The target is a DUF3793 family protein from Tindallia.

Target sequence: MKQCYYHDLSDPKGFQRWITEKLAPVLLAVKPAEMLCFSGKDEEGKTRIRMIQEYINQVPCVNFRQFSMQNGRQKILFYHQRKMMEILQDSRNLRFLNTQGYAEAKNMEDYLDVLVLKISTGKIPHEIGVFLGYPLKDVLGYMGHPSLKLTKVNGWKIYGNPSVSDRTYEAIEKAKNIIRRQLEMMEPDQVISQFC

Starting minibinder: MSEELYRRAEELIEEIIRAPDEIDAFVELFELEDMLPKADIEDIRRLLAEARKQKLSEFAKFSFEELEKELRKEEEKRR

Predicted starting complex, target first:
Amino acid sequence: MKQCYYHDLSDPKGFQRWITEKLAPVLLAVKPAEMLCFSGKDEEGKTRIRMIQEYINQVPCVNFRQFSMQNGRQKILFYHQRKMMEILQDSRNLRFLNTQGYAEAKNMEDYLDVLVLKISTGKIPHEIGVFLGYPLKDVLGYMGHPSLKLTKVNGWKIYGNPSVSDRTYEAIEKAKNIIRRQLEMMEPDQVISQFC
Amino acid sequence: MSEELYRRAEELIEEIIRAPDEIDAFVELFELEDMLPKADIEDIRRLLAEARKQKLSEFAKFSFEELEKELRKEEEKRR
């Protein structure tokens, strides 16, 4: 099981290609967010995280939240500002999140504050799937709703009728393929400078 | 639409009416929405009009408002 990423600091272009591909769905506003785990205990880990943040700062519509886990690992939530707003303006998502401890949240930053607190102080909450752009149906199925049965696994566990989930999966894969092709032809700085 | 599909829509609307909480109502709503591409929109509207003649929970009211939005989207597609 892969928990956190390590990257050789002697290959900064390889690292930039890797992160650009990992964030492709967020960069293209297909997903509202992606969460990645990094080692941050030593000076190399701190340097790696700073390099990522400086690199991503080139994309003003993509923000991030770094936070520490109890075991010293660092997580970074990268999110597309507009797409996250869309997710958090969806009435069904809001009503669901209110049942999960978000009822006092007033704006996007408040919702993200609650999410980060839950992740950093406990188990990964099931509702994170909404923030990651997965269909609410699949989040509810993963939480154990008795009327939602596992249908297949394709990027995540898909429950009930797969139609909306398949469309989401295809959009994510398309975004990854677009960025992979661009990285074959351009340097990472050139690719990332196109967004926003 | 088929008699089987009509009966299923009727059942799902009744389950929304009886849903004990918002999450149970959403699960039935998801299935109802999945059938909309194959449904006769006017039949669904007739079923909704009949359902609205009774007292509805907050969960049913919200779900039916959401269904109306999806019906309008489906109508726009068919134009």

All structures and binding changes here are a model's predictions, not measurements.

## Mutant 1: E22K+D34M+F62M

Q: Binder E22 forms a salt bridge with target R95, D34 rests on target N161, and F62 lies against target S91, R92 and R95. What does E22K+D34M+F62M do to the strength of the complex?

A: It is predicted to weaken it greatly, and no reliable pose emerges. Lysine may be repelled by target R95, though any of the three swaps could contribute. The starting design remains the current lead.

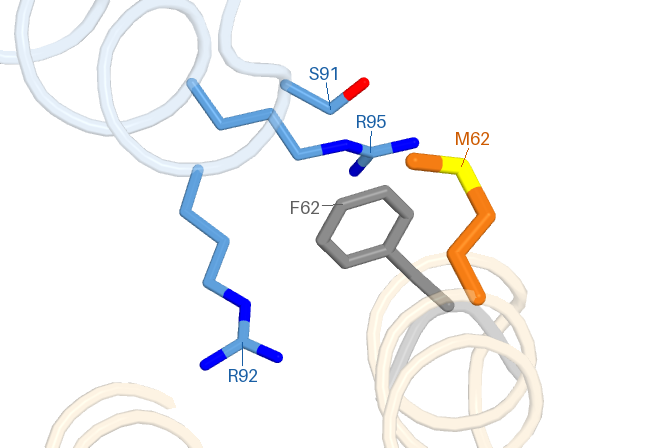
F62M overlaid on the earlier pose, with the old side chain gray, the new one orange, and target S91, R92 and R95 blue. These views use one predicted model apiece and draw its polar contacts as dashes; the text counts only contacts that most of the models share.

## Mutant 2: I23T

Q: I23, on binder helix 2, nestles against target F96 and L140. If I23T goes in, what happens to binding?

A: Predicted binding decreases sharply, and the binder's placement becomes uncertain. Threonine's polar hydroxyl probably suits this greasy patch poorly. The swap is dropped.

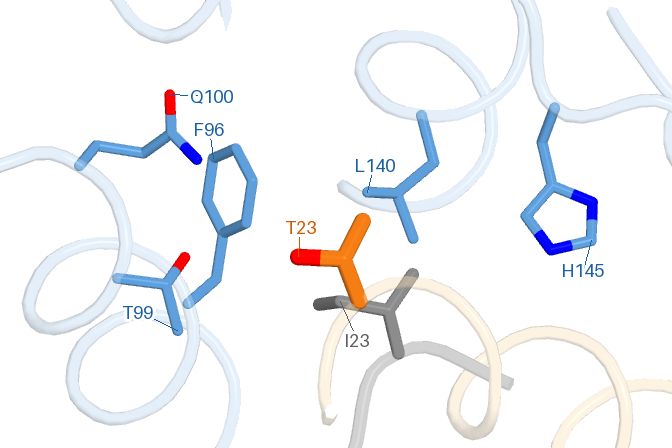
I23T beside target F96, T99, Q100, L140 and H145.

## Mutant 3: F26L+F62L+E66I

Q: Binder F26 and F62 both touch target R92 and R95, while E66 pairs with the charge of target R92. In which direction does F26L+F62L+E66I push binding?

A: Steeply downward in the prediction, with no convincing pose. Removing two rings and an acid around one arginine may leave it too little support, but the effects cannot be separated. The current lead stands.

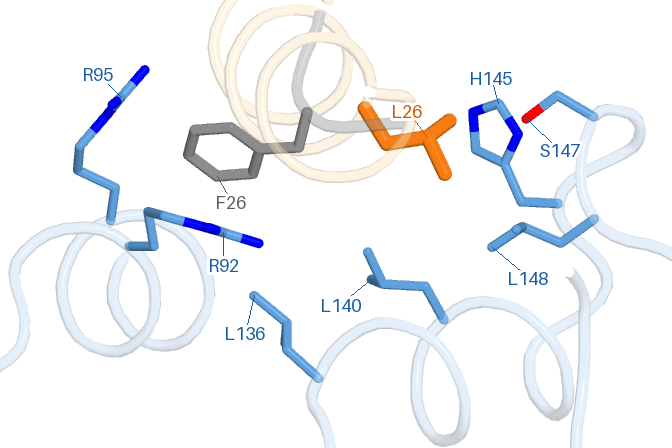
F26L with nearby target residues, including R92, R95, L136 and L140.

## Mutant 4: L29W

Q: L29, on binder helix 2, leans on target R92. After L29W, does the binder attach better than before?

A: No, it is expected to attach far less well, and the model cannot settle on an arrangement. The bulky indole may crowd target R92 and the binder side chains around it. Leucine stays.

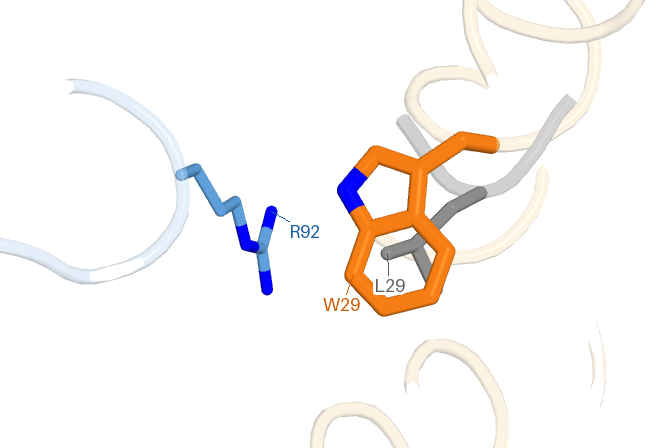
L29W overlaid on the earlier pose, next to target R92.

## Mutant 5: F26L+E28Y+F30Y

Q: On binder helix 2, F26 touches target R92 and R95, E28 has no stable partner, and F30 meets target L136, K137 and L140. Does F26L+E28Y+F30Y sacrifice binding strength?

A: No, predicted strength improves greatly, and this becomes the current lead. L26 keeps target R92, Y28 reaches target H145, and Y30 contacts target R92, K137 and L140. Binder V27 also picks up target L140. Tyrosines plausibly suit this mix of polar and greasy surfaces, although no single swap can take the credit. F26L also appears in mutant 3, so it is tolerated in at least some company.

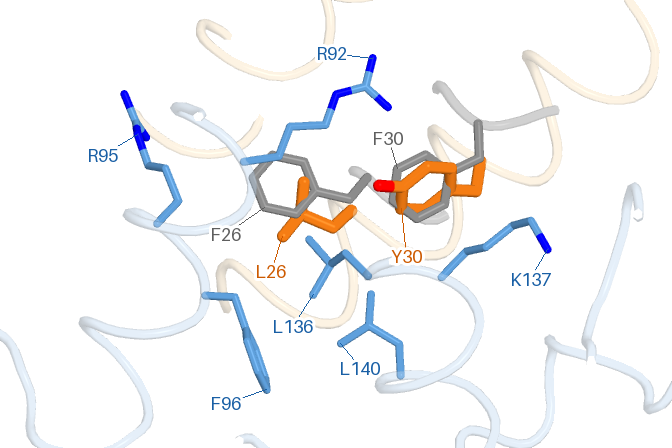
F30Y and F26L among target R92, R95, F96, L136, K137 and L140.

## Mutant 6: V27A

Q: V27, on binder helix 2, sits against target L140, H145 and L148. Would the V27A mutant outcompete the current lead for the target?

A: Yes, the prediction suggests it would, and it takes over as the current lead. A27 keeps target H145 and L148 but lets go of L140. Meanwhile, binder Y30 gains target L136, and binder E31 hydrogen-bonds to target S147. A smaller side chain may let the helix settle better against this target loop.

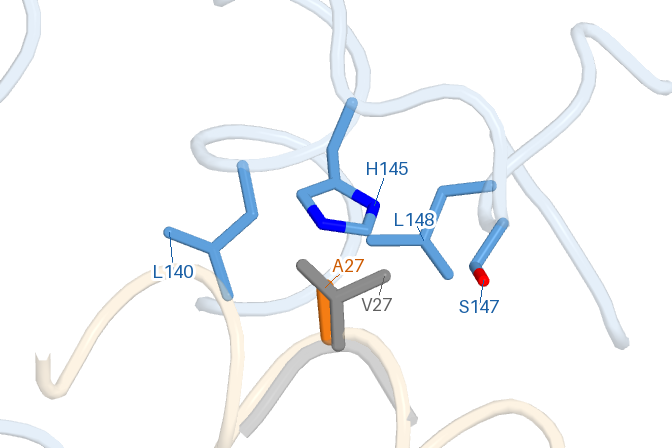
V27A facing target L140, H145, S147 and L148.

## Mutant 7: R52K

Q: R52, on binder helix 3, makes no lasting contact with the target. What does R52K do to the strength of the complex?

A: Nothing notable is predicted. K52 finds no partner either, and keeping the charge away from the interface probably changes little. The swap is not kept.

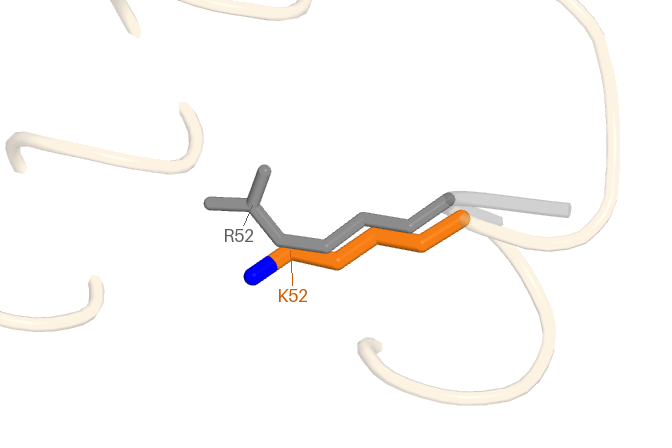
R52K, with no target residue near enough to draw.

## Mutant 8: R8A+E22K+F62Y

Q: R8, on binder helix 1, grazes target S147. E22 bridges to target R95 and touches T99, while F62 covers target S91, R92 and R95. With R8A+E22K+F62Y, what happens to binding?

A: Computed binding falls a long way, leaving no trustworthy pose, and the current lead holds. Both mutants carrying E22K fare badly, which fits charge repulsion, but both also change binder F62.

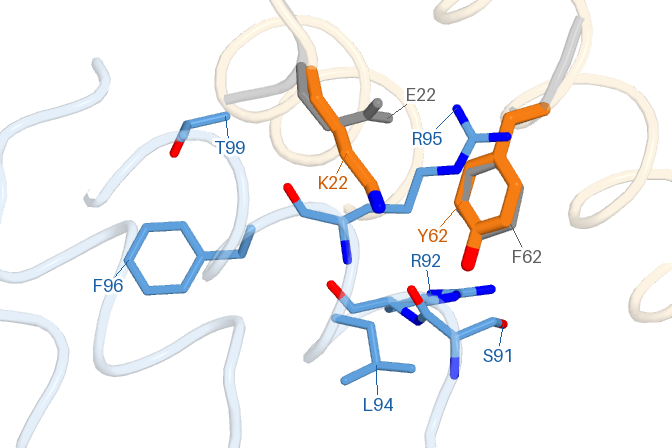
F62Y and E22K overlaid on the earlier pose, near target S91, R92, R95 and T99.

## Mutant 9: L26V+E31L+E66H

Q: Binder L26 touches target R92, E31 hydrogen-bonds to target S147, and E66 forms a salt bridge with target R92. Which way does L26V+E31L+E66H push binding?

A: Far downward, according to the model, which cannot place the binder with confidence. Histidine is a poor substitute for an acid beside arginine, and valine is less comfortable in a helix than leucine; either could matter. None of the swaps is kept.

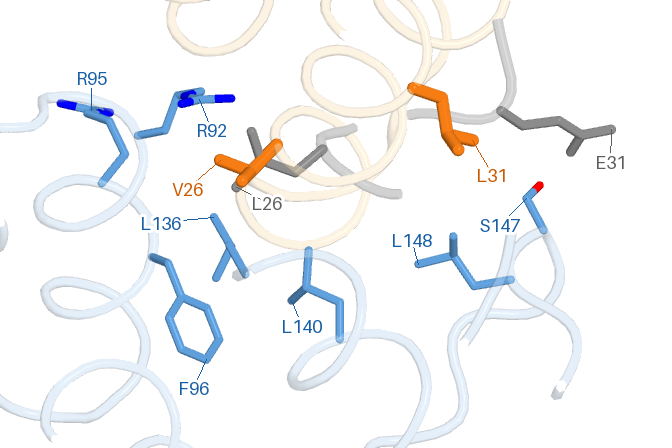
L26V and E31L with target residues including R92, F96, S147 and L148.

## Mutant 10: D24V+L26A+E33D

Q: Binder D24 hydrogen-bonds to target H145, while L26 rests on target R92 and E33 pairs with its charge. After D24V+L26A+E33D, does the binder attach better?

A: No, modelled attachment is much poorer, with no dependable pose. Valine cannot supply the side-chain hydrogen bond, and the other swaps shorten two partners of target R92, so the losses may add up. The current lead is unchanged.

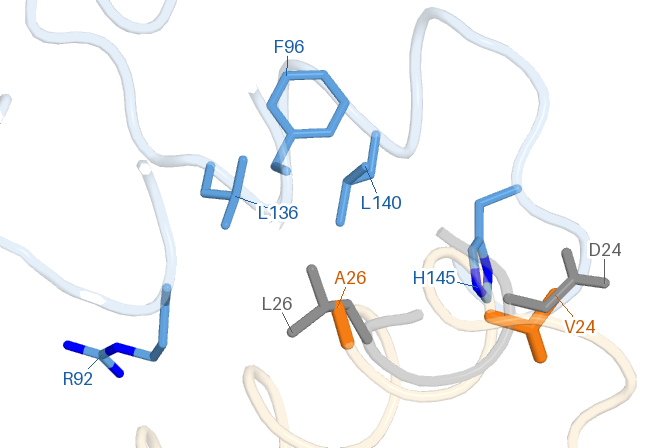
L26A and D24V near target R92, F96, L136, L140 and H145.

## Mutant 11: E22D+L26W+F62L

Q: Binder E22 engages target R95 and T99, L26 meets target R92, and F62 spans target S91, R92 and R95. Does E22D+L26W+F62L sacrifice binding strength?

A: Yes, a great deal of predicted strength is lost, and the docking is unclear. A shorter acid, an oversized ring at position 26 and a missing ring at 62 are all possible causes. The mutant is set aside.

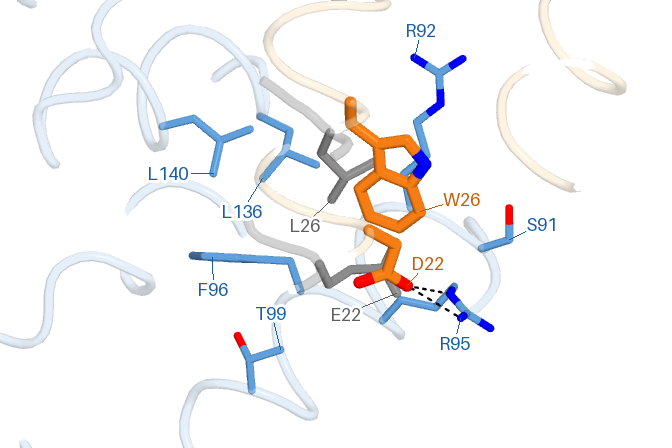
L26W and E22D with target residues including R92, R95, F96 and T99.

## Mutant 12: L12I+D24S+E33D

Q: L12, on binder helix 1, just brushes target S147. D24 hydrogen-bonds to target H145, and E33 bridges to target R92. Would L12I+D24S+E33D outcompete the current lead?

A: No, it is predicted to lose by a wide margin and is dropped. Yet S24 keeps the hydrogen bond and D33 the salt bridge, while I12 has no regular partner. Binder E31 loses target S147, but the A27 backbone bonds to it, and binder L26 and L29 gain target F96 and R92, respectively. These contacts do not readily explain the decline.

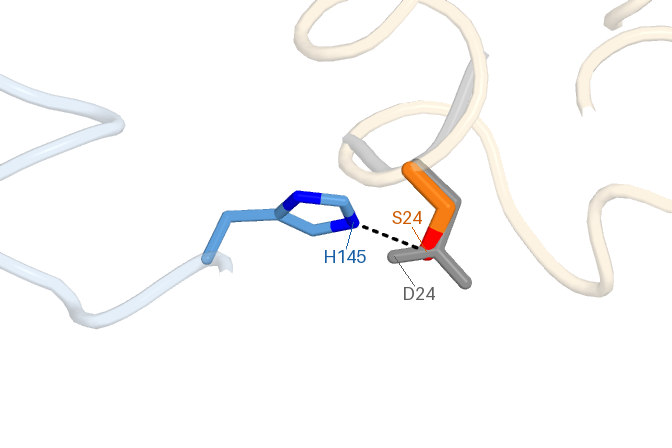
D24S beside target H145.

## Mutant 13: I23Y+L29Y+Y30H

Q: Binder I23 touches target F96, L29 skims target R92, and Y30 lies across target R92, L136, K137 and L140. What does I23Y+L29Y+Y30H do to the complex?

A: It weakens it severely in the prediction, and no clear binding mode remains. The new tyrosines may be too bulky, and histidine may cover too little surface at position 30. The current lead stays.

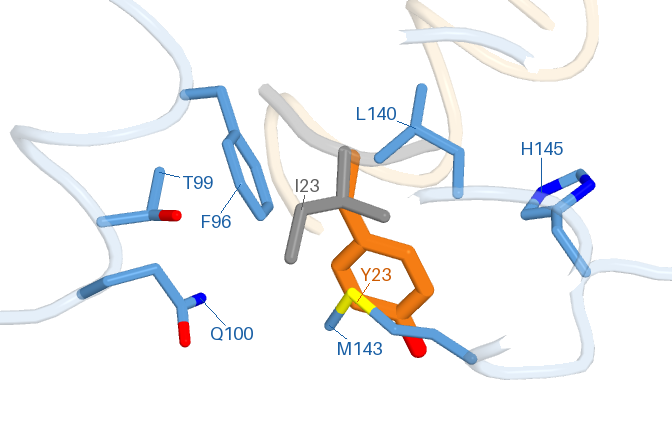
I23Y overlaid on the earlier pose, near target F96, T99, L140 and M143.

## Mutant 14: R72A

Q: R72, on binder helix 4, has no consistent target partner. If R72A goes in, what happens to binding?

A: Predicted binding stays about where it is. A72 also stays off the target, which likely explains the indifference. The current lead keeps its arginine.

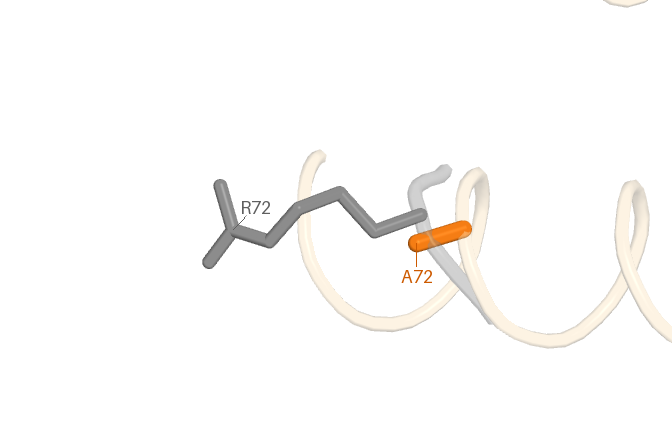
R72A, with no target residue within drawing range.

## Mutant 15: I23V+E31A+S63A

Q: Binder I23 contacts target F96, E31 hydrogen-bonds to target S147, and S63, on helix 4, has no settled contact. In which direction does I23V+E31A+S63A push binding?

A: Upward, the model predicts, making this the current lead. V23 touches target F96 and T99, and A31 rests on target S147 without the hydrogen bond. The binder's A27 backbone now bonds to that serine, L26 gains target F96, and D34 gains target G160. Smaller side chains may allow a closer fit, though the swaps are not tested separately. Valine is close to threonine in size, which suggests polarity is the trouble with I23T.

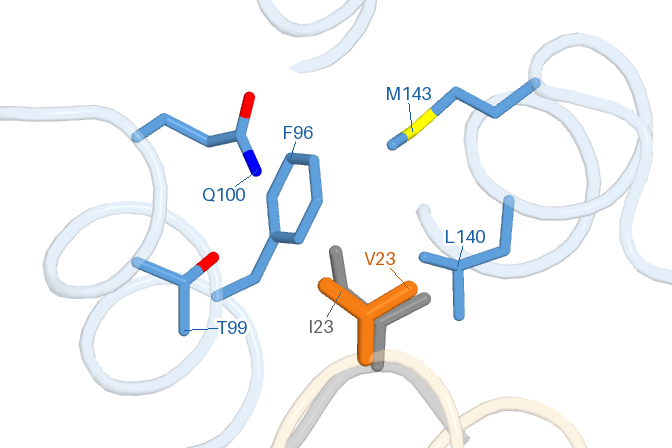
I23V beside target F96, T99, Q100, L140 and M143.

## The final design

Mutant 15 is the best overall, with far better predicted binding than the start. It carries I23V+F26L+V27A+E28Y+F30Y+E31A+S63A.

Final sequence: MSEELYRRAEELIEEIIRAPDEVDALAYLYALEDMLPKADIEDIRRLLAEARKQKLSEFAKFAFEELEKELRKEEEKRR

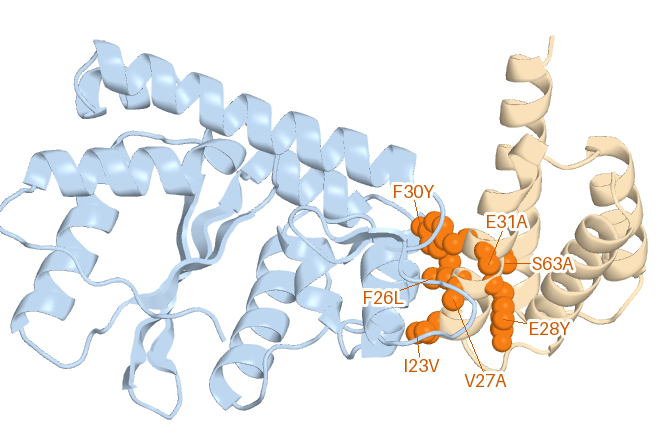
The final complex, with the target pale blue, the binder pale orange, and side chains changed from the start as orange spheres.

## What this target wants

The predictions favor an interface carried by binder helix 2, with help from F62 and E66 on helix 4. Acids meet the target's positive charges: binder E22 pairs with target R95, E33 and E66 with target R92, and D34 with target K137.

Between them, the favored binder has modest hydrophobic side chains, V23 and L26, against target F96. Its rings cover broader surfaces, with Y28 on target H145 and S147, Y30 on target R92, L136, K137 and L140, and F62 on target S91, R92 and R95. Small residues at binder positions 27 and 31 face the target's S147 loop, with alanine at 27 the only gain shown by a lone swap.

The predictions argue most directly against polar threonine at binder position 23 and bulky tryptophan at 29. More tentatively, since these swaps come in groups, they discourage reversing the charge at 22, shortening or removing the acids at 22, 24, 33 and 66, and replacing F62.